A tyrosine sits on a strand of this target, a bacterial glyoxalase/fosfomycin resistance/dioxygenase domain-containing protein, offering a binder both an aromatic ring and a stretch of backbone. Methionines and valines keep it company, and the site extends to an acidic helix and a loop bearing a phenylalanine.

The target: MKLTPNMMVENVNSTLEYYTAQLGFELVMAVPQDSREVLFEFNRERPLVYAMVKKDGAELMFQTRESLMEDVPAFTGQSIGSSVTFYMETDDLDGIFQKLGPSVDVVKKPETTWYGMREFYIRDLNGYILGFGQRA

The starting design, an 82-residue minibinder: QDARLRELIEAAASVIEQIERKFGALEDVERVVDPGSDDDGEPPSISLELTVPDGGVVFVNIWMSAKDRIRLRPYYRPPERR

Folding the sequences together gives this model.
Amino acid sequence: MKLTPNMMVENVNSTLEYYTAQLGFELVMAVPQDSREVLFEFNRERPLVYAMVKKDGAELMFQTRESLMEDVPAFTGQSIGSSVTFYMETDDLDGIFQKLGPSVDVVKKPETTWYGMREFYIRDLNGYILGFGQRA
Amino acid sequence: QDARLRELIEAAASVIEQIERKFGALEDVERVVDPGSDDDGEPPSISLELTVPDGGVVFVNIWMSAKDRIRLRPYYRPPERR
């Protein structure tokens, strides 16, 4: 069994820009709005309804609010920015942190926890909390 | 219902060509067609499972929405690393 979060977002294009530029994710596949196409390259001028991205072992999907509500009506009325964190273990935590742009919302700066992990947390453009950890 | 199903079949064929252009000749194609039901108002759908040359699998669900629009959802499962 594999787990791949499908995250409700306001705008897939801007979310892709954030995850690729700030966090080093790469696009796997995308679907433009009202199209019969699967895209493998990001074109800012093509509005997207869905995208899948990956980095190392982490895989995420993004879907617009309207599209996800149509697929899963239980999301109707739900706010974007879940009450969950997405925690990713990495072997280059300081490198990821050092590459973050100044506009990134760092919720918790890098520090070593009592259980031996060096960790930091950010809030993405949609309000999702991402945690990064590395064995200290 | 026949016209909706034909439209989905054409979309599936187009998607297969797109995946072949990206990944190369497919090693396996599994296709499940649900023709839907006029009596129950159930629209048709097609599920694709495409084995690509790198050993990964591309899944594509194609369906007619309640608003009579074609919807498409791909998912790529990379080959397991060893």

Every structure and binding verdict here came from prediction, and none from measurement. At the start, the binder's fourth strand ran across the site, with its P74 against the target's Y50, while its first helix leaned on the target's loop from R36 to F40. In each round, a script made one or two substitutions in the template, the best binder up to that point.

Round one's K22M and W63R variant was predicted to underperform the template by a wide margin. The binder's K22, in the first helix, had rested against the target's F40, while its W63, in the third strand, only grazed the target's D71. The variant could not be placed with confidence, so neither substitution could be singled out.

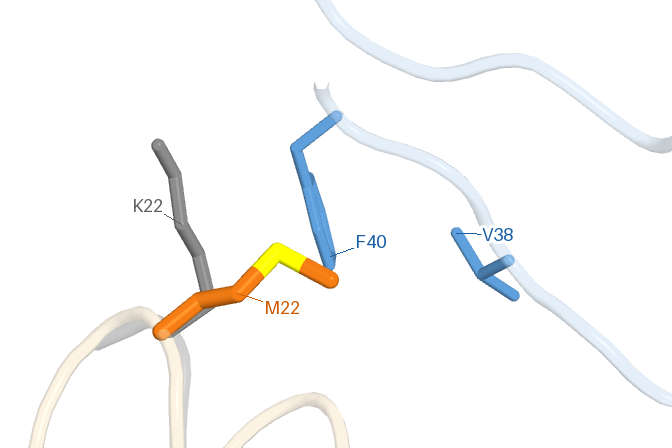
K22M near the target's V38 and F40, with the variant laid onto the earlier pose, the old side chain gray, the new one orange and target residues blue. Dashes in these pictures mark polar contacts in a single prediction; only those that persist from model to model count as bonds in the text.

Round two brought F23Y and P78R, and the computed verdict was an improvement. In the helix, Y23 kept the old ring's contact with the target's F40 and also reached M29. In a binder loop, R78 formed a salt bridge with the target's E59, which proline had only brushed. The binder's V58 also settled against the target's M29. Better packing or charge pairing could have helped, and both substitutions entered the template.

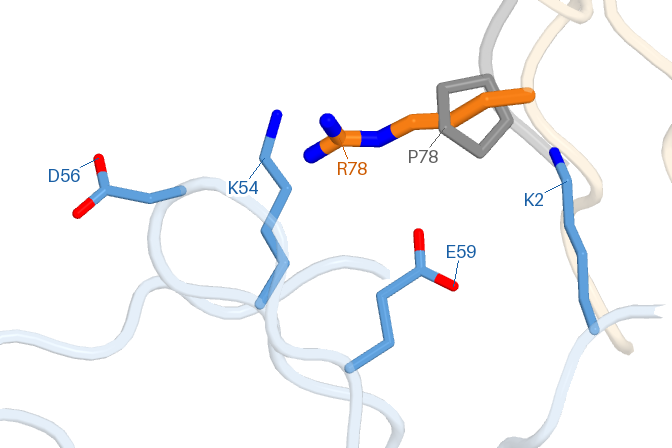
P78R with the target's K2, K54, D56 and E59.

Round three assessed L72I with R78S, and predicted binding was on par with the template's. On the fourth strand, isoleucine traded leucine's contacts with the target's V31 and E37 for R36. Serine gave up the salt bridge to the target's E59, suggesting that this bridge was dispensable. Ties like this left the template unchanged.

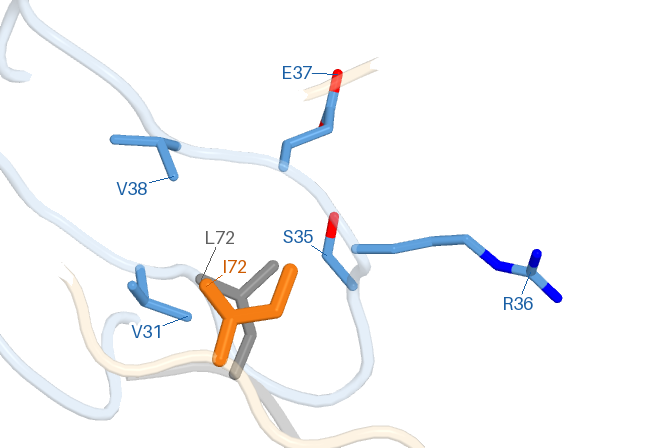
L72I beside the target's V31 and the loop from S35 to V38.

What V58D and Y75F did to predicted binding in round four was reduce it sharply. No reliable pose emerged. The binder's V58, on the third strand, had lain against the target's M29, an unwelcoming neighbor for a carboxylate. Its Y75 had packed against the target's T4, M52 and M61 and hydrogen bonded to T4, which takes the hydroxyl that phenylalanine lacks. Either change might have been responsible.

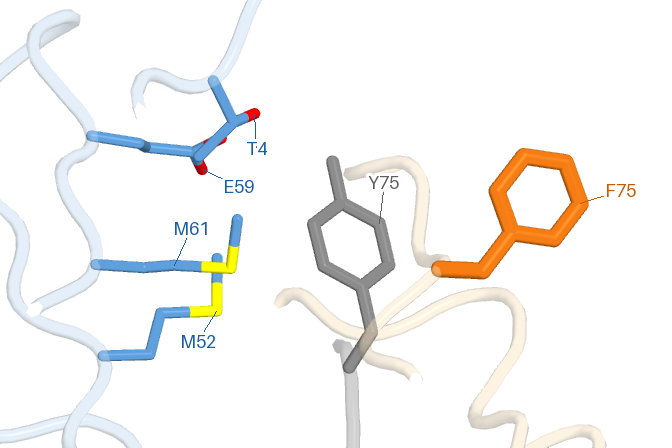
Y75F, laid onto the earlier pose, with the target's T4, M52, E59 and M61.

With E7K in round five, affinity was expected to stay put. The charge reversal in the helix broke a salt bridge with the target's R36, while the binder's Q18 picked up a hydrogen bond to the target's E37. Apparently the lost bridge was worth little, or was compensated.

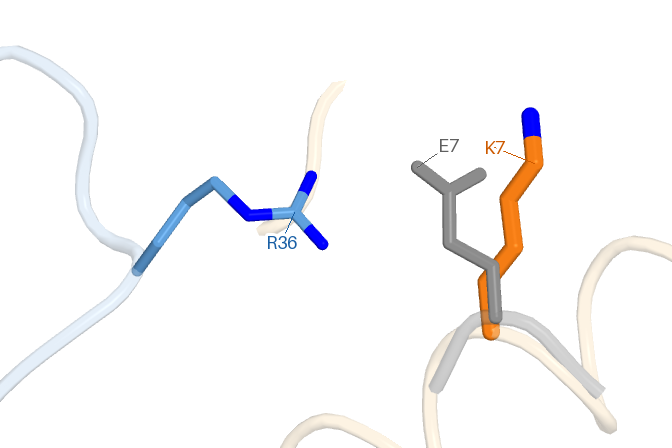
E7K and the target's R36.

In terms of modelled binding, round six's R71L and L72G were a long step backward. The binder's R71 had hydrogen bonded to the target's S67 and formed salt bridges with E70 and D71, none of which leucine can do. The binder adopted a different pose, with L71 against the target's M29 and Y50 and G72 making only glancing contact. Losing the charge and the neighboring side chain together probably unseated the strand.

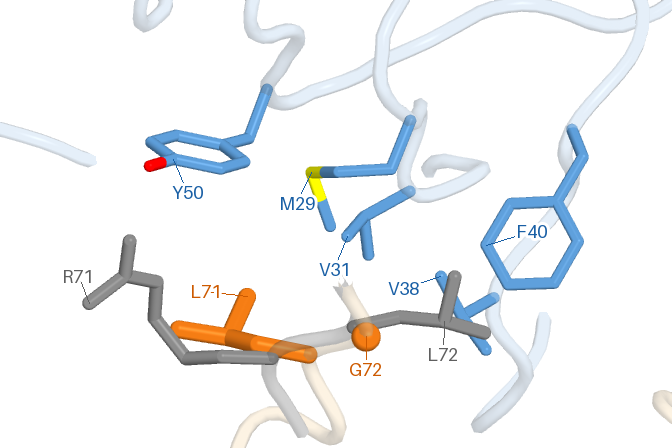
R71L and L72G, with the old binder laid onto the new pose, near the target's M29, V31, V38, F40 and Y50.

Round seven's K22H and R77E variant was predicted to outperform the template. Histidine took over lysine's contact with the target's F40, setting a ring against a ring. On the fourth strand, R77 had lacked a steady partner, and glutamate just reached the target's K2, a better match in charge. The binder's L72 gained the target's V38, while its Y23 lost M29. The credit could not be divided, and both substitutions were carried forward.

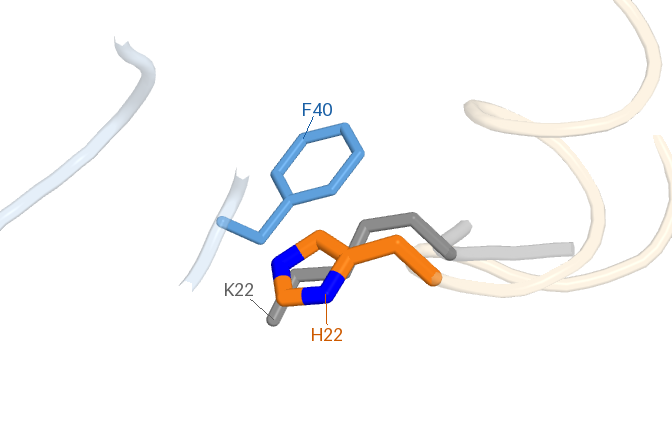
K22H beside the target's F40.

For R69N and R73Y in round eight, the computed summary was a setback. Both lay on the fourth strand. Asparagine forfeited R69's salt bridge with the target's E70. Tyrosine preserved R73's packing on the target's Y50 and hydrogen bond to Q63, and even added a hydrogen bond to D71. Those extra contacts may have been poor payment for removing two positive charges near an acidic helix.

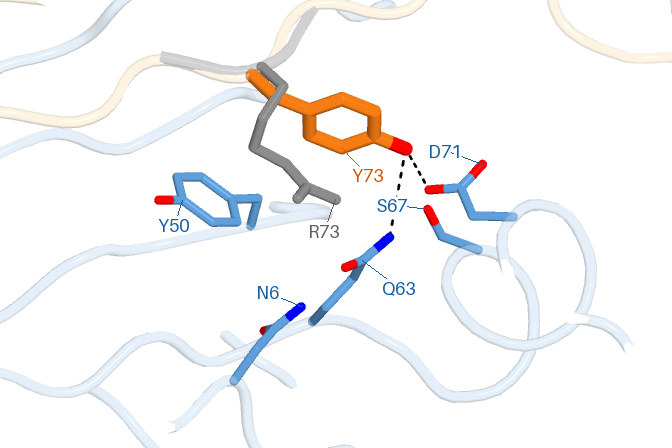
R73Y among the target's N6, Y50, Q63, S67 and D71.

Round nine tested I19Y alone, and its predicted binding was much weaker than the template's. The larger helix residue still touched the target's F40 and added V38, but the binder's Y23 lost F40 and its P74 lost V38. The ring seemed to crowd out its neighbors in a space that suited isoleucine.

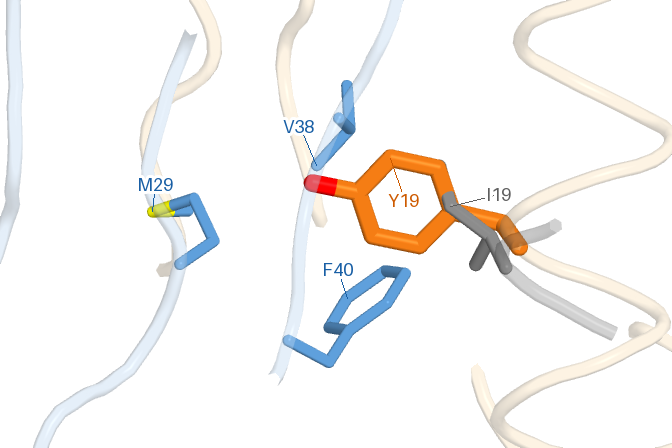
I19Y with the target's M29, V38 and F40.

The effect of Y23I and Y75W in round ten was to cut modelled binding steeply. I23 still lay against the target's F40. W75, however, held only the target's M52, losing M61 and both the packing and the hydrogen bond at T4. A poor fit for the bulkier ring was a plausible cause, although the helix substitution may have contributed.

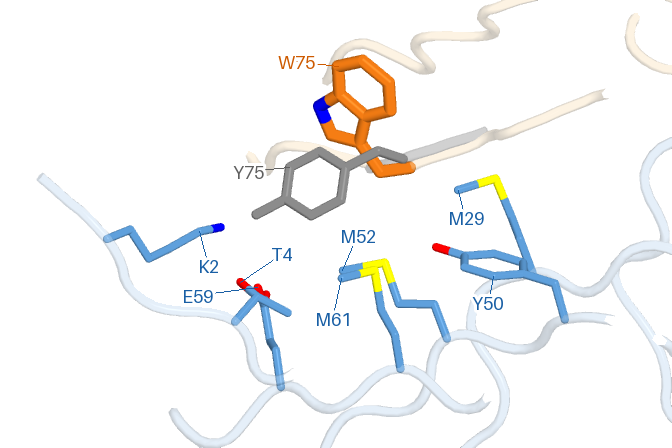
Y75W among target residues including T4, M52 and M61.

Given V33T and G56D in round eleven, affinity was predicted to hold level. These binder positions, on the first and third strands, had no consistent contact with the target before or after, which probably explained the indifference.

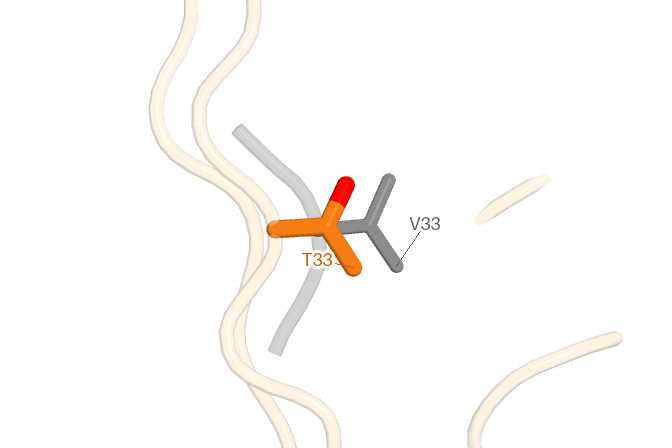
V33T, with no target residue close enough to be drawn.

Round twelve's G56D and L72I were neither a gain nor a loss in predicted binding. The binder's D56 again found no partner, and its I72 again moved to the target's R36, leaving V31, E37 and V38. The salt bridge from the binder's R78 to the target's E59 also disappeared, once more without an evident net cost.

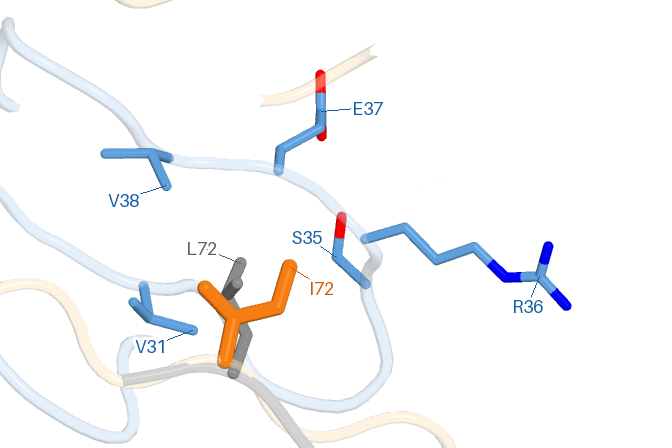
L72I with the target's V31, S35, R36, E37 and V38.

In round thirteen, the Q18L and R73P variant fell far short of the template in predicted binding. Its position on the target was uncertain. Leucine could not replace the hydrogen bond from the binder's Q18 to the backbone of the target's V38. Proline removed the side chain that had engaged the target's Y50 and Q63, and it also tends to disrupt strands, so there were two reasonable suspects.

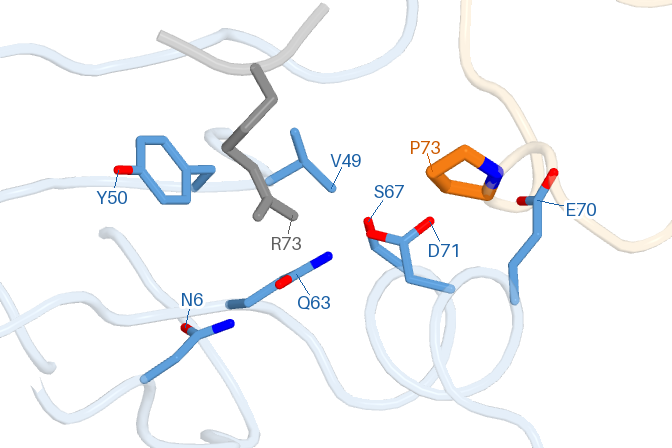
R73P, laid onto the earlier pose, near target residues including Y50, Q63 and D71.

Round fourteen paired R71S with P74L, and the computed result was a severe setback. There was no trustworthy pose to inspect. Serine abandoned the charge that had paired with the target's E70 and D71. The binder's P74 had nestled among the target's M29, V31, V38 and Y50, with a backbone hydrogen bond to Y50, and leucine may have had the wrong shape for that spot.

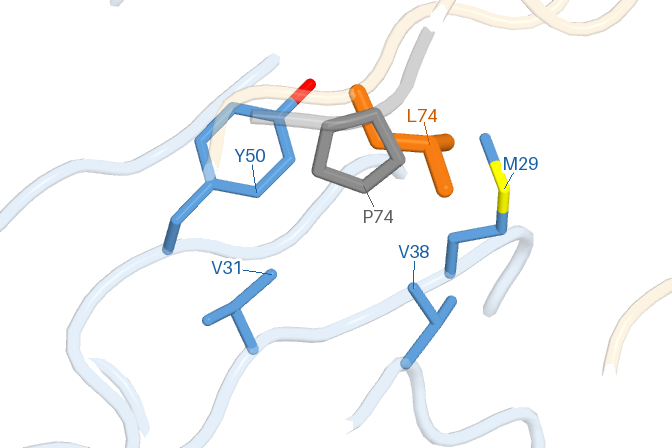
P74L, laid onto the earlier pose, among the target's M29, V31, V38 and Y50.

Q18N and E77D were assessed in round fifteen, and modelled binding matched the template's. Though shorter, asparagine kept the hydrogen bond to the backbone of the target's V38. Aspartate formed a salt bridge with the target's K2, while the binder's R78 lost its own with E59. Each substitution preserved the original chemistry, which may be why so little changed overall.

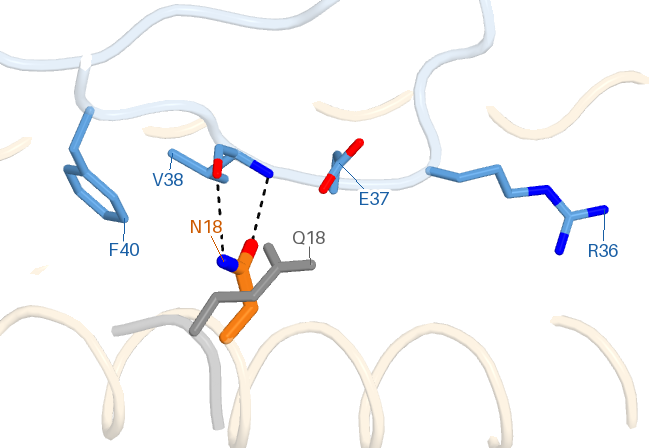
Q18N beside the target's R36, E37, V38 and F40.

What I70Q did in round sixteen was greatly reduce predicted binding. The binder's I70, on the fourth strand, had packed against the target's R36, and with glutamine no convincing complex formed. A branched hydrophobic side chain favors strands, so it may have supported the binder's own structure as well as that contact.

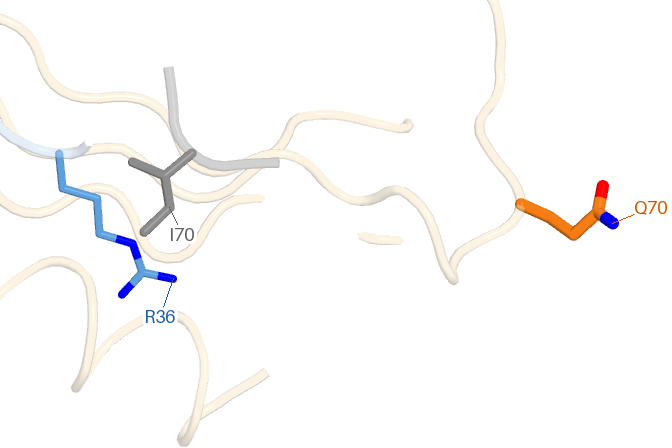
I70Q, laid onto the earlier pose, next to the target's R36.

With R71K in round seventeen, affinity was expected to increase. Lysine kept the salt bridges to the target's E70 and D71 and the hydrogen bond to S67, and added another to the backbone of S67. The binder's S65 also gained a hydrogen bond to the target's E70. The compact amine apparently fitted this helix better than arginine's broad tip, and K71 joined the template.

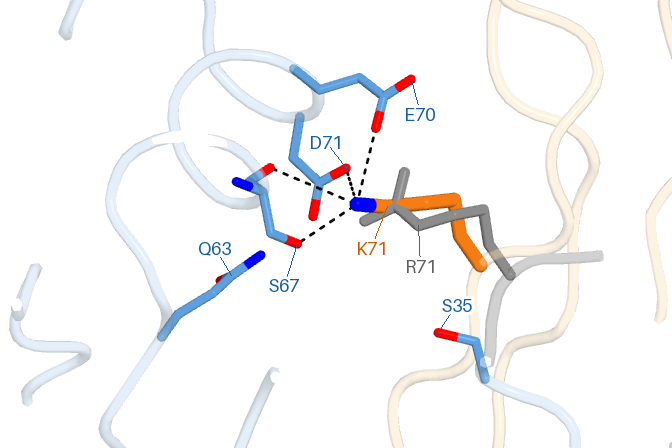
R71K with the target's S35, Q63, S67, E70 and D71.

For modelled binding, round eighteen's R4Q and Y76L were a major step backward. Position 4, in the binder's helix, had no steady target contact either way. On the fourth strand, leucine still met the target's V28 as tyrosine had, though the binder's V58 lost the target's M29. These small contact changes did not explain so large a drop.

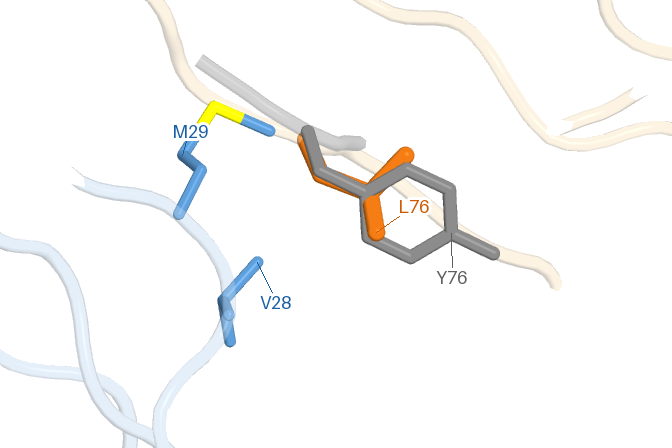
Y76L near the target's V28 and M29.

Round nineteen's K67E and K71R variant was predicted to trail the template badly. Restoring arginine kept the salt bridges but lost the hydrogen bond to the backbone of the target's S67, undoing round seventeen. The binder's K67, in a loop, had skimmed the target's E70, whereas glutamate made no steady contact. Repulsion from the acidic helix may have deepened the loss.

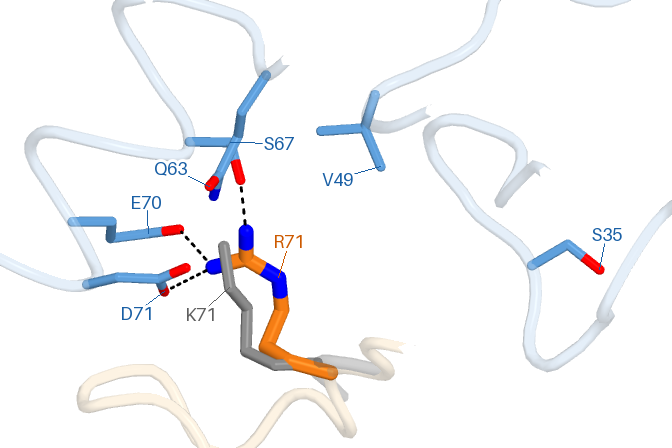
K71R near target residues including S67, E70 and D71.

The best design overall was the one from round seventeen, carrying K22H, F23Y, R71K, R77E and P78R. It had a confidently modelled interface and was predicted to bind far better than the starting design.

Its sequence: QDARLRELIEAAASVIEQIERHYGALEDVERVVDPGSDDDGEPPSISLELTVPDGGVVFVNIWMSAKDRIKLRPYYERPERR

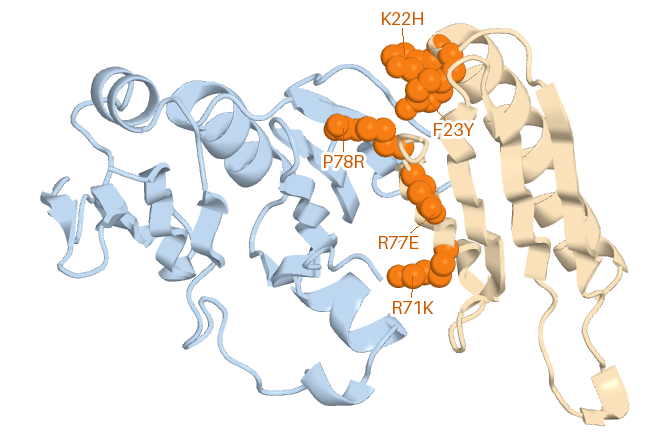
The whole final complex, with the target pale blue, the binder pale orange and side chains that differ from the start as orange spheres.

The predictions favored an interface carried by the binder's fourth strand. They favored hydrophobic I70 against the target's loop, a positive charge at 71, preferably lysine, for the target's S67, E70 and D71, and leucine or isoleucine at 72. Next came R73 against the target's Y50 and Q63, P74 in the hydrophobic patch beside Y50, Y75 with its hydroxyl for the target's T4, and Y76 on the target's V28. Much of this rested on paired substitutions, with the most direct evidence at 70 and 71.

In the binder's helix, the predictions favored an amide at 18 for the backbone of the target's V38, a modest hydrophobic side chain at 19, and rings at 22 and 23 against the target's F40. The binder's V58 covered the target's M29, while the salt bridges from positions 7 and 78 looked optional. The changes they discouraged were stripping positive charge from near the target's acidic helix, putting polar side chains at 58 or 70, and forcing larger rings into 19 or 75.